Editing a nanobody against a mycobacterial SnoaL-like protein

The starting design is a 118-residue nanobody that sits with all three of its binding loops against a SnoaL-like domain-containing protein from Mycobacteriaceae. Every structure and outcome here is a computed estimate, presumably reasonable but never measured.

Target: MTGLWSGRYRAEDVVSGDFVGHWPTRDVHGPAELQAVIDDVRRTFRDLQFVIDVGPLHDGDLVAGRWIGTGATRDGPVRYTGNDIIRIANGAIVEYWNGAARA

Starting design: QVQLVQSGGGLVQAGGSLRLSCAASVRIYNLLGMGWYRQAPGKQRELVADILLTGTTRYADSGKGRFTISRDNAKNTVYLQMNRLKPEDTAVYYCHADFIFSEEPEAWGQGTQVTVSS

Backbone model:
Amino acid sequence: MTGLWSGRYRAEDVVSGDFVGHWPTRDVHGPAELQAVIDDVRRTFRDLQFVIDVGPLHDGDLVAGRWIGTGATRDGPVRYTGNDIIRIANGAIVEYWNGAARA
Amino acid sequence: QVQLVQSGGGLVQAGGSLRLSCAASVRIYNLLGMGWYRQAPGKQRELVADILLTGTTRYADSGKGRFTISRDNAKNTVYLQMNRLKPEDTAVYYCHADFIFSEEPEAWGQGTQVTVSS
Repeated sequence: MTGLWSGRYRAEDVVSGDFVGHWPTRDVHGPAELQAVIDDVRRTFRDLQFVIDVGPLHDGDLVAGRWIGTGATRDGPVRYTGNDIIRIANGAIVEYWNGAARA
Repeated sequence: QVQLVQSGGGLVQAGGSLRLSCAASVRIYNLLGMGWYRQAPGKQRELVADILLTGTTRYADSGKGRFTISRDNAKNTVYLQMNRLKPEDTAVYYCHADFIFSEEPEAWGQGTQVTVSS
């Protein structure tokens, strides 16, 4: 999902209408809720950079990867790691499992 | 790593047409969008057109109505059909791809010169 945070794409152009995203604390349903998450990430973090640590890996309709992300907030620099799993079906992202954690 | 290989381009008279091709070297499992940017001398690289994972197409105003982007998923290839070309379309055209996961923010083709003479 690292490419999605670039802001070059609207959620509705890349995910399905029945999209479900699984964050550790809540699920995100559909393109509109995902767009709100993207907007929040882009408002909160500046200078987001990602390095792919493992992957991308694929098996059937699943794509997975581990990333290291860096950026800045109002409170200074931050570092995250993440393990993402994404299901792609019928030319769209239909499901996403977010495994991001602050390092 | 995905390699983007471009073909097409060249010299054409104003009003003419060209078709650019860009092929990915391997199957694309993690593509978010693929398309074309261009850069004229002394100018910034600008989006021309792209096609997204869902098949949605986007066009810059400068080529809207004259340019058509299409994708052949079986060949991992996108095409830019450019009609009614103008001298202002003269630039180096770069194929571009974004990925769901990317070590680099994006991948770029080698570039192809398009020259539109009056």

Residues are numbered sequentially along each chain, not by an antibody scheme. The binder's CDR1 and CDR2 loops cover target Tyr9, Asp13 and Val14. In CDR3, Phe101 rests on a largely hydrophobic patch of the target's strands, while Asp98 and Glu106 form salt bridges with target Arg8. Each trial edits the working design, the best so far.

The first edit, S102Y, replaces a CDR3 serine whose backbone hydrogen-bonds to target Thr2. Applied to this binder, it yields looser predicted binding and is dropped. No reliable pose emerges, so poor accommodation of the ring is only a guess.

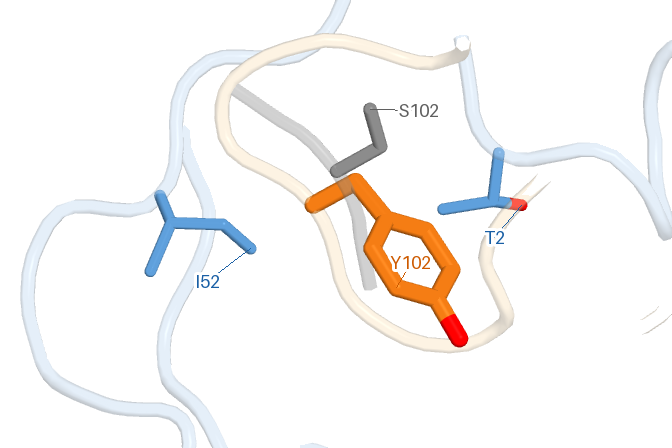
S102Y near target Thr2 and Ile52, with the old side chain gray, the new one orange and target residues blue. In every panel, a dashed line is a polar contact in that particular model; the description keeps to bonds found in a majority of the models.

F101L changes the ring lying against target Ile52, Pro56, Val63, Ile86 and their neighbors. The verdict is reduced predicted binding, and Phe101 stays. The complex cannot be placed with confidence, but leucine plausibly covers this broad patch less well.

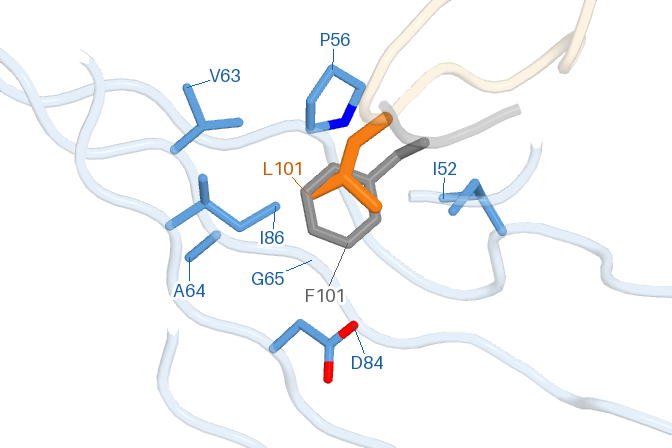
F101L among target Ile52, Pro56, Val63 and Ile86.

E103R reverses the charge of a CDR3 residue touching target Ile52. Against the working design it is predicted to be better, and it is kept. Arginine retains that contact and hydrogen-bonds to the backbone of target Ile52 and Gly55. It probably helps because, unlike glutamate, it can donate hydrogen bonds to carbonyls.

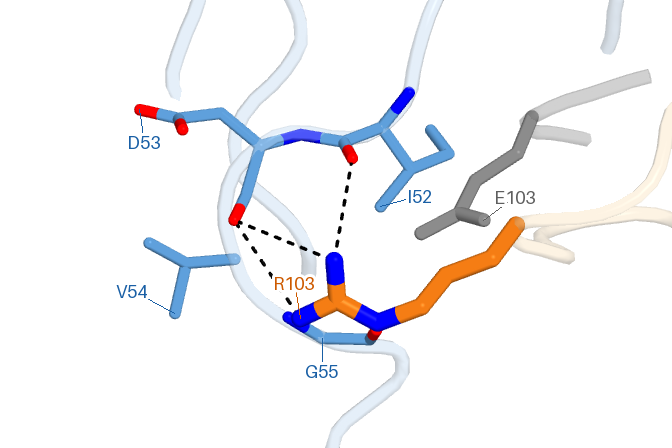
E103R beside target Ile52 through Gly55.

D98W removes the aspartate that pairs with target Arg8 and hydrogen-bonds to target Tyr9. What it produces is far weaker predicted binding, so it is discarded. With no dependable pose, the effects of lost charge and added bulk cannot be separated.

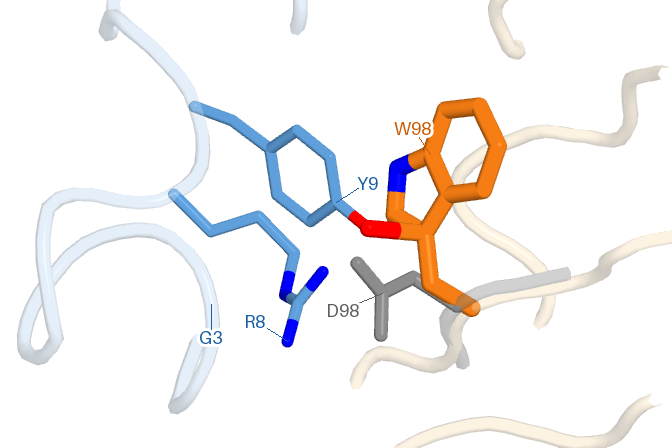
D98W with target Gly3, Arg8 and Tyr9.

L52A shortens a CDR2 leucine resting on target Tyr9 and Asp13. It yields a far tighter binder in the prediction and is carried forward. Alanine still touches both residues, while binder Asp50 now reaches target Tyr9 and binder Tyr37 hydrogen-bonds to target Arg8. A smaller side chain may let the surrounding surfaces settle together.

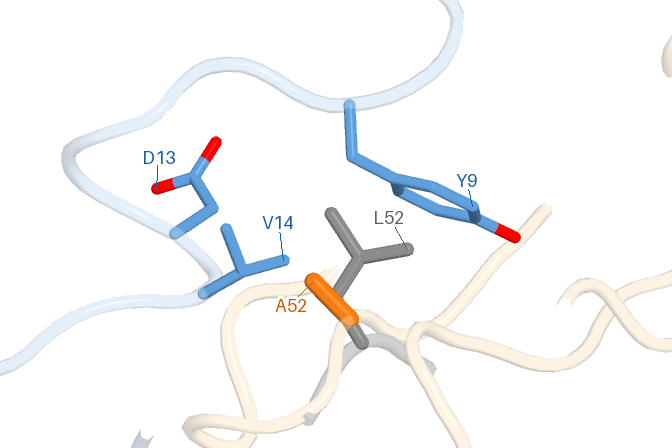
L52A with target Tyr9, Asp13 and Val14.

N30T and D98F change an asparagine that grazes target Pro56, Val63 and Ile88, and the aspartate paired with target Arg8. The verdict is essentially unchanged predicted binding, and neither is adopted. Threonine meets target Val63, and phenylalanine lies against target Gly3, Ser6, Arg8 and Tyr9. New packing from either may offset the lost salt bridge.

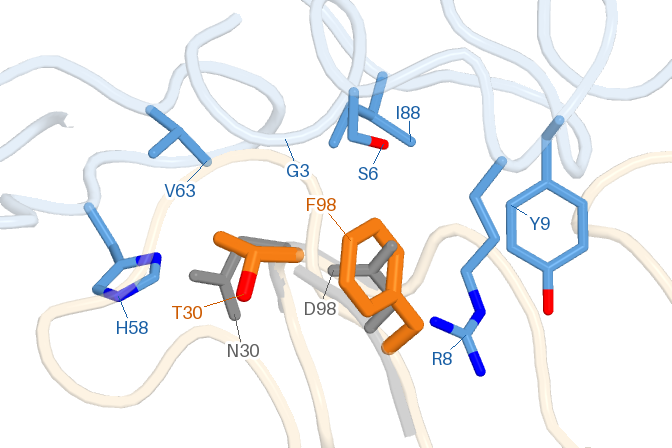
D98F and N30T with target Gly3, Ser6, Arg8, Tyr9 and Val63.

A52F and F101W enlarge the alanine beside target Tyr9 and Asp13 and the ring on the strand patch. Compared with the working design, the pair is computed to be far worse and is rejected. Phenylalanine keeps alanine's partners, but binder Asp50 leaves target Tyr9. Tryptophan gains target Trp67 and loses target Ile86. Either edit could be too bulky.

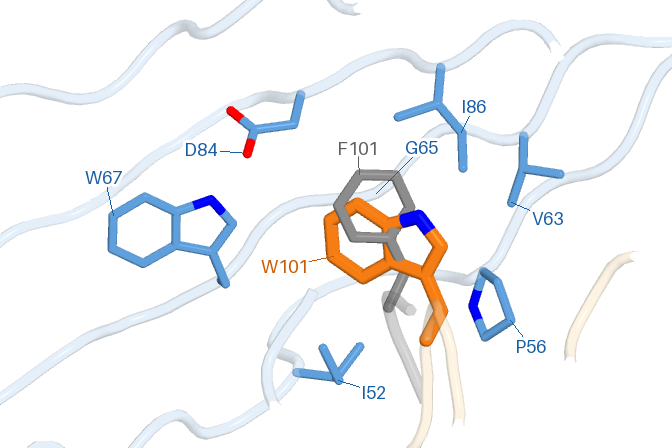
F101W among target Ile52, Val63, Trp67 and Ile86.

F99S alters a CDR3 residue that makes a backbone hydrogen bond with target Gly3. It produces much the same predicted binding and is not kept. Serine has no lasting target contact, while binder Ile100 gains a backbone bond to target Met1. The ring seems to contribute little.

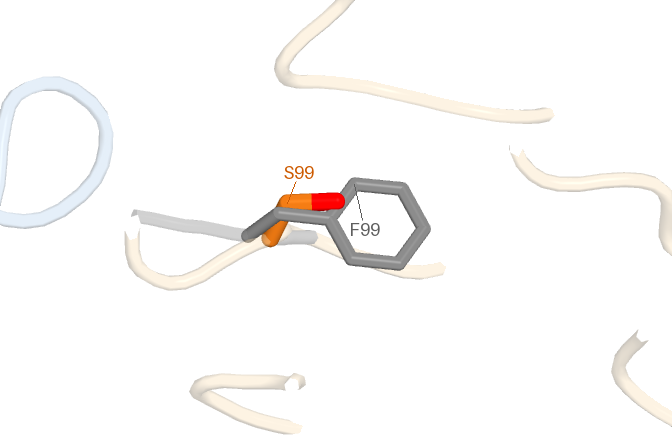
F99S, with no target residue close enough to draw.

A52F and T56A change the alanine against target Tyr9 and Asp13 and a threonine hydrogen-bonded to that same aspartate. Together they yield far looser predicted binding and are dropped. Binder Ala56 only brushes the aspartate, and binder Asp50 and Arg58 lose contacts with target Tyr9 and Arg8, respectively. Crowding by Phe52 is again plausible, though untested alone.

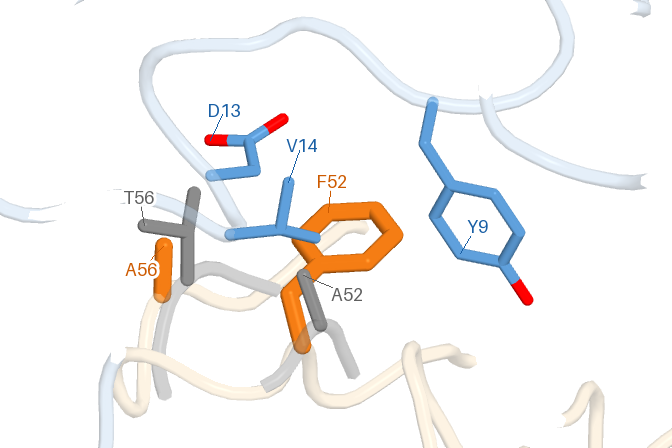
A52F and T56A with target Tyr9, Asp13 and Val14.

G33R replaces a CDR1 glycine in faint contact with target Tyr9. The verdict is greatly reduced predicted binding, so glycine stays. No trustworthy pose results, but there may be no room for a long side chain here.

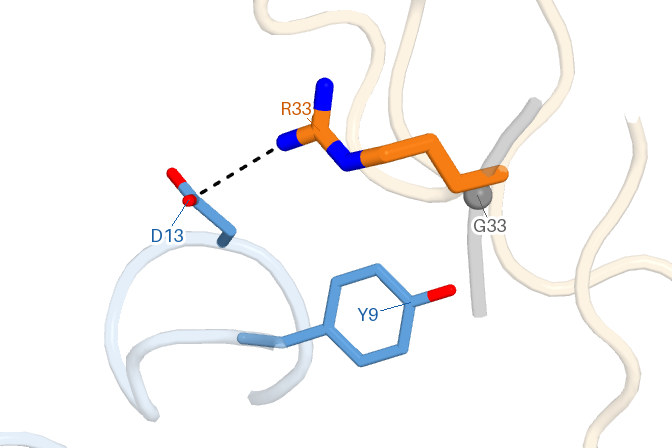
G33R near target Tyr9 and Asp13.

F99L revisits the residue whose backbone bonds to target Gly3. Set against the working design, it is predicted to be about equivalent and is left aside. Leucine bonds to target Met1 instead, again through the backbone, suggesting that this side chain matters little.

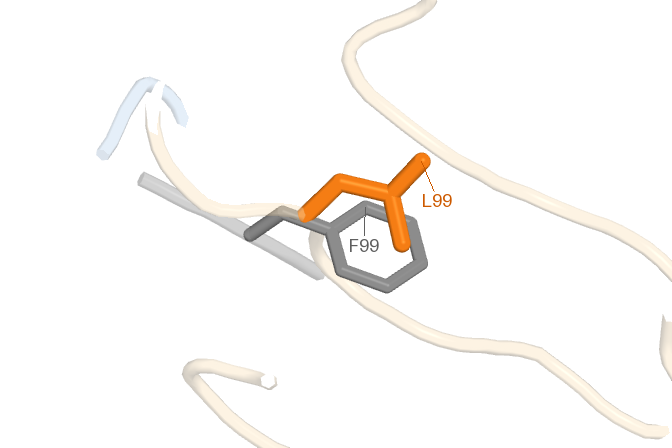
F99L, with no target residue near enough to show.

Y29S removes a CDR1 ring that leans on target His58. What it produces is practically unaltered predicted binding, and the tyrosine is retained. Serine only skims target Ile88, so the ring's contact appears dispensable.

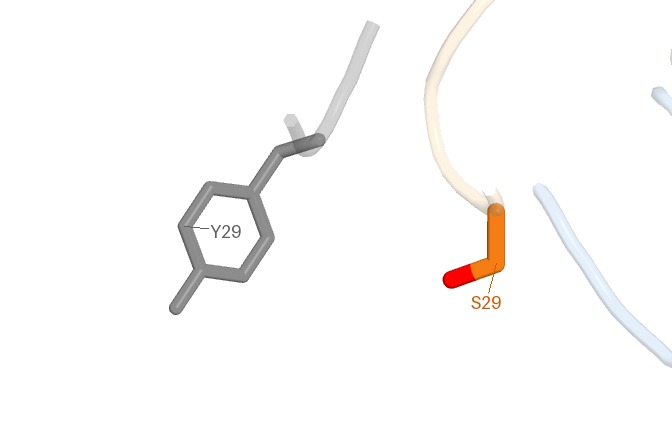
Y29S, with the old binder laid onto the new pose and no target residue close enough to draw.

L32P and G33M replace a leucine nestled against target Gly3, Leu4, Tyr9 and Val14, and the glycine near that tyrosine. Applied to this binder, they yield far looser predicted binding and are discarded. The pose is uncertain; proline might distort the loop, methionine might crowd it, or both.

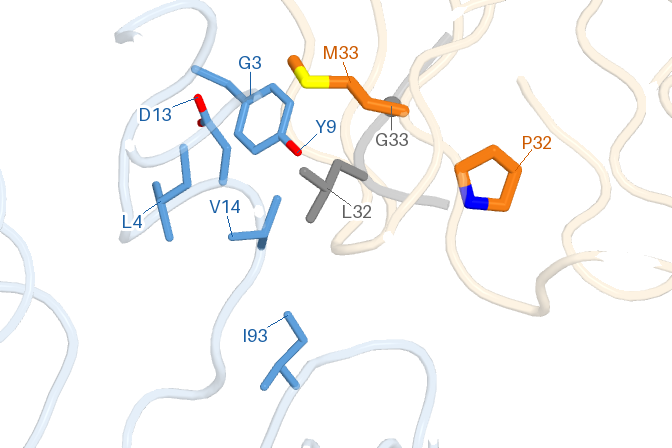
L32P and G33M with target Gly3, Leu4, Tyr9 and Val14.

L53H changes a CDR2 leucine touching target Val14, Gly91 and Ala92. The verdict is sharply reduced predicted binding, and leucine stays. Histidine touches the same residues, so the contacts do not explain the loss. A polar ring may simply suit this nonpolar spot poorly.

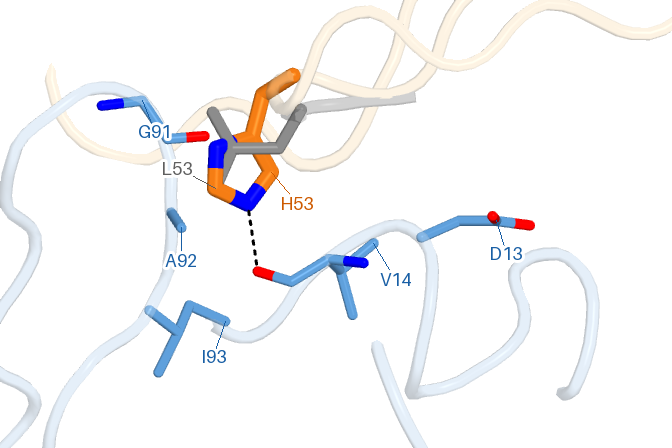
L53H among target Val14, Gly91, Ala92 and Ile93.

T54K and F99V replace a threonine that bonds to the backbone of target Asp13, and the phenylalanine whose backbone bonds to target Gly3. Relative to the working design, the pair is predicted to be better, and both are kept. Lysine adds hydrogen bonds to the backbone of target Glu12 and Val15, while valine scarcely reaches target Met1. Lysine's amine may suit the carbonyls at this helix end, though neither edit is tested alone.

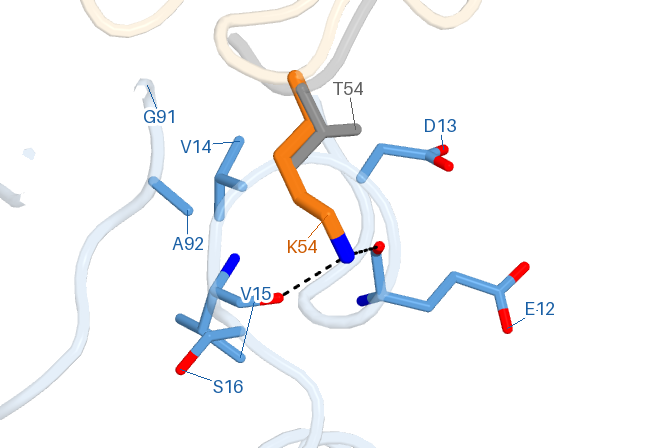
T54K beside target Glu12, Asp13, Val14 and Val15.

K54T and S102Y undo that lysine and enlarge a serine now just brushing target Ile52, Gly55 and Pro56. What they produce is weaker predicted binding, so both are dropped. Tyrosine contacts target Pro56, but the bonds to target Glu12 and Val15 vanish. Since S102Y was unfavorable on its own earlier, the loss cannot be pinned on removing lysine.

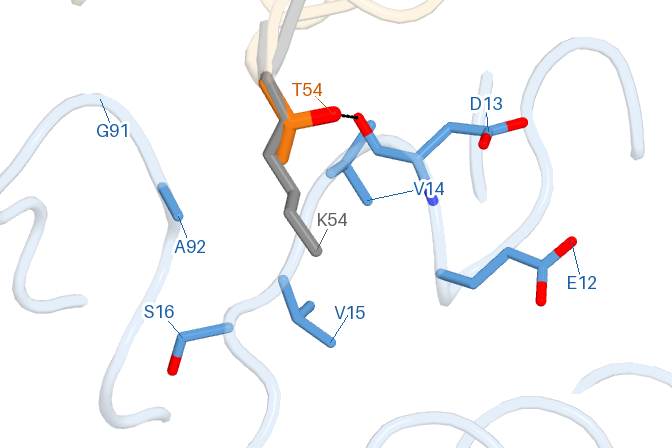
K54T beside target Glu12, Asp13, Val14 and Val15.

A52L and S102H change the alanine at target Tyr9 and Asp13 and the same lightly engaged serine. They yield a looser binder in the prediction and are not adopted. Leucine keeps alanine's partners and histidine hydrogen-bonds to target Trp5 and Tyr96, but binder Leu32 loses target Met1 and Leu4. Added bulk at either position may outweigh the new bonds.

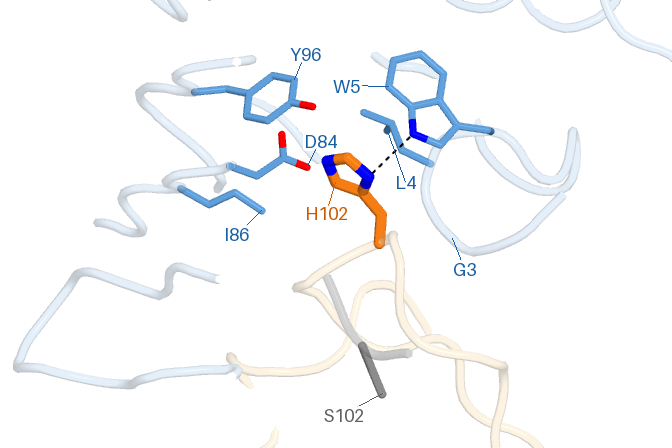
S102H with target Gly3, Leu4, Trp5 and Tyr96, the old binder laid onto the new pose.

The best design overall carries L52A, T54K, F99V and E103R. It is predicted to bind far better than the start, with a confidently modelled interface.

Final design: QVQLVQSGGGLVQAGGSLRLSCAASVRIYNLLGMGWYRQAPGKQRELVADIALKGTTRYADSGKGRFTISRDNAKNTVYLQMNRLKPEDTAVYYCHADVIFSREPEAWGQGTQVTVSS

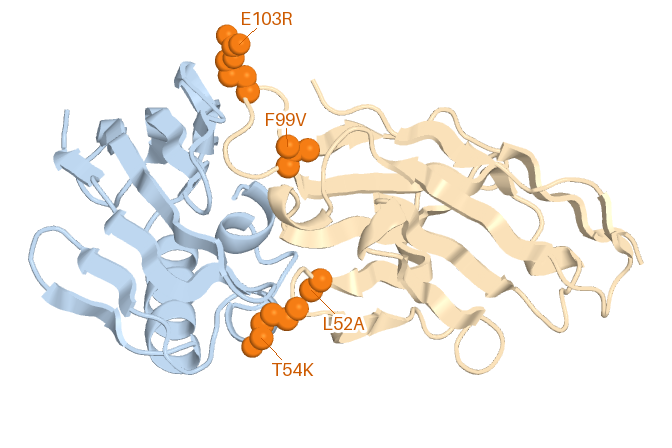
The final complex, with the target pale blue, the binder pale orange and side chains that differ from the start as orange spheres.

The predictions favor a binder that holds both the target's strand patch and the region around its Tyr9. Nonpolar contact comes from binder Phe101 on the strands, Leu32 against target Tyr9 and Val14, and Leu53 by target Ala92. Small residues are preferred near that tyrosine: alanine at binder position 52 and glycine at 33. Long, positively charged hydrogen-bond donors appear to suit binder position 103 and probably 54, although Arg103 ends up only packing against target Ile52 and Asp53. Binder Asp98 and Glu106 complement target Arg8, though phenylalanine at 98 is tolerated alongside N30T.

Binder positions 29 and 99 look forgiving. The predictions argue against bulk at 33, 52 and 102, tryptophan at 98, histidine at 53 and leucine at 101. Proline at 32 and tryptophan at 101 are also suspect, though each is seen only in company with another edit.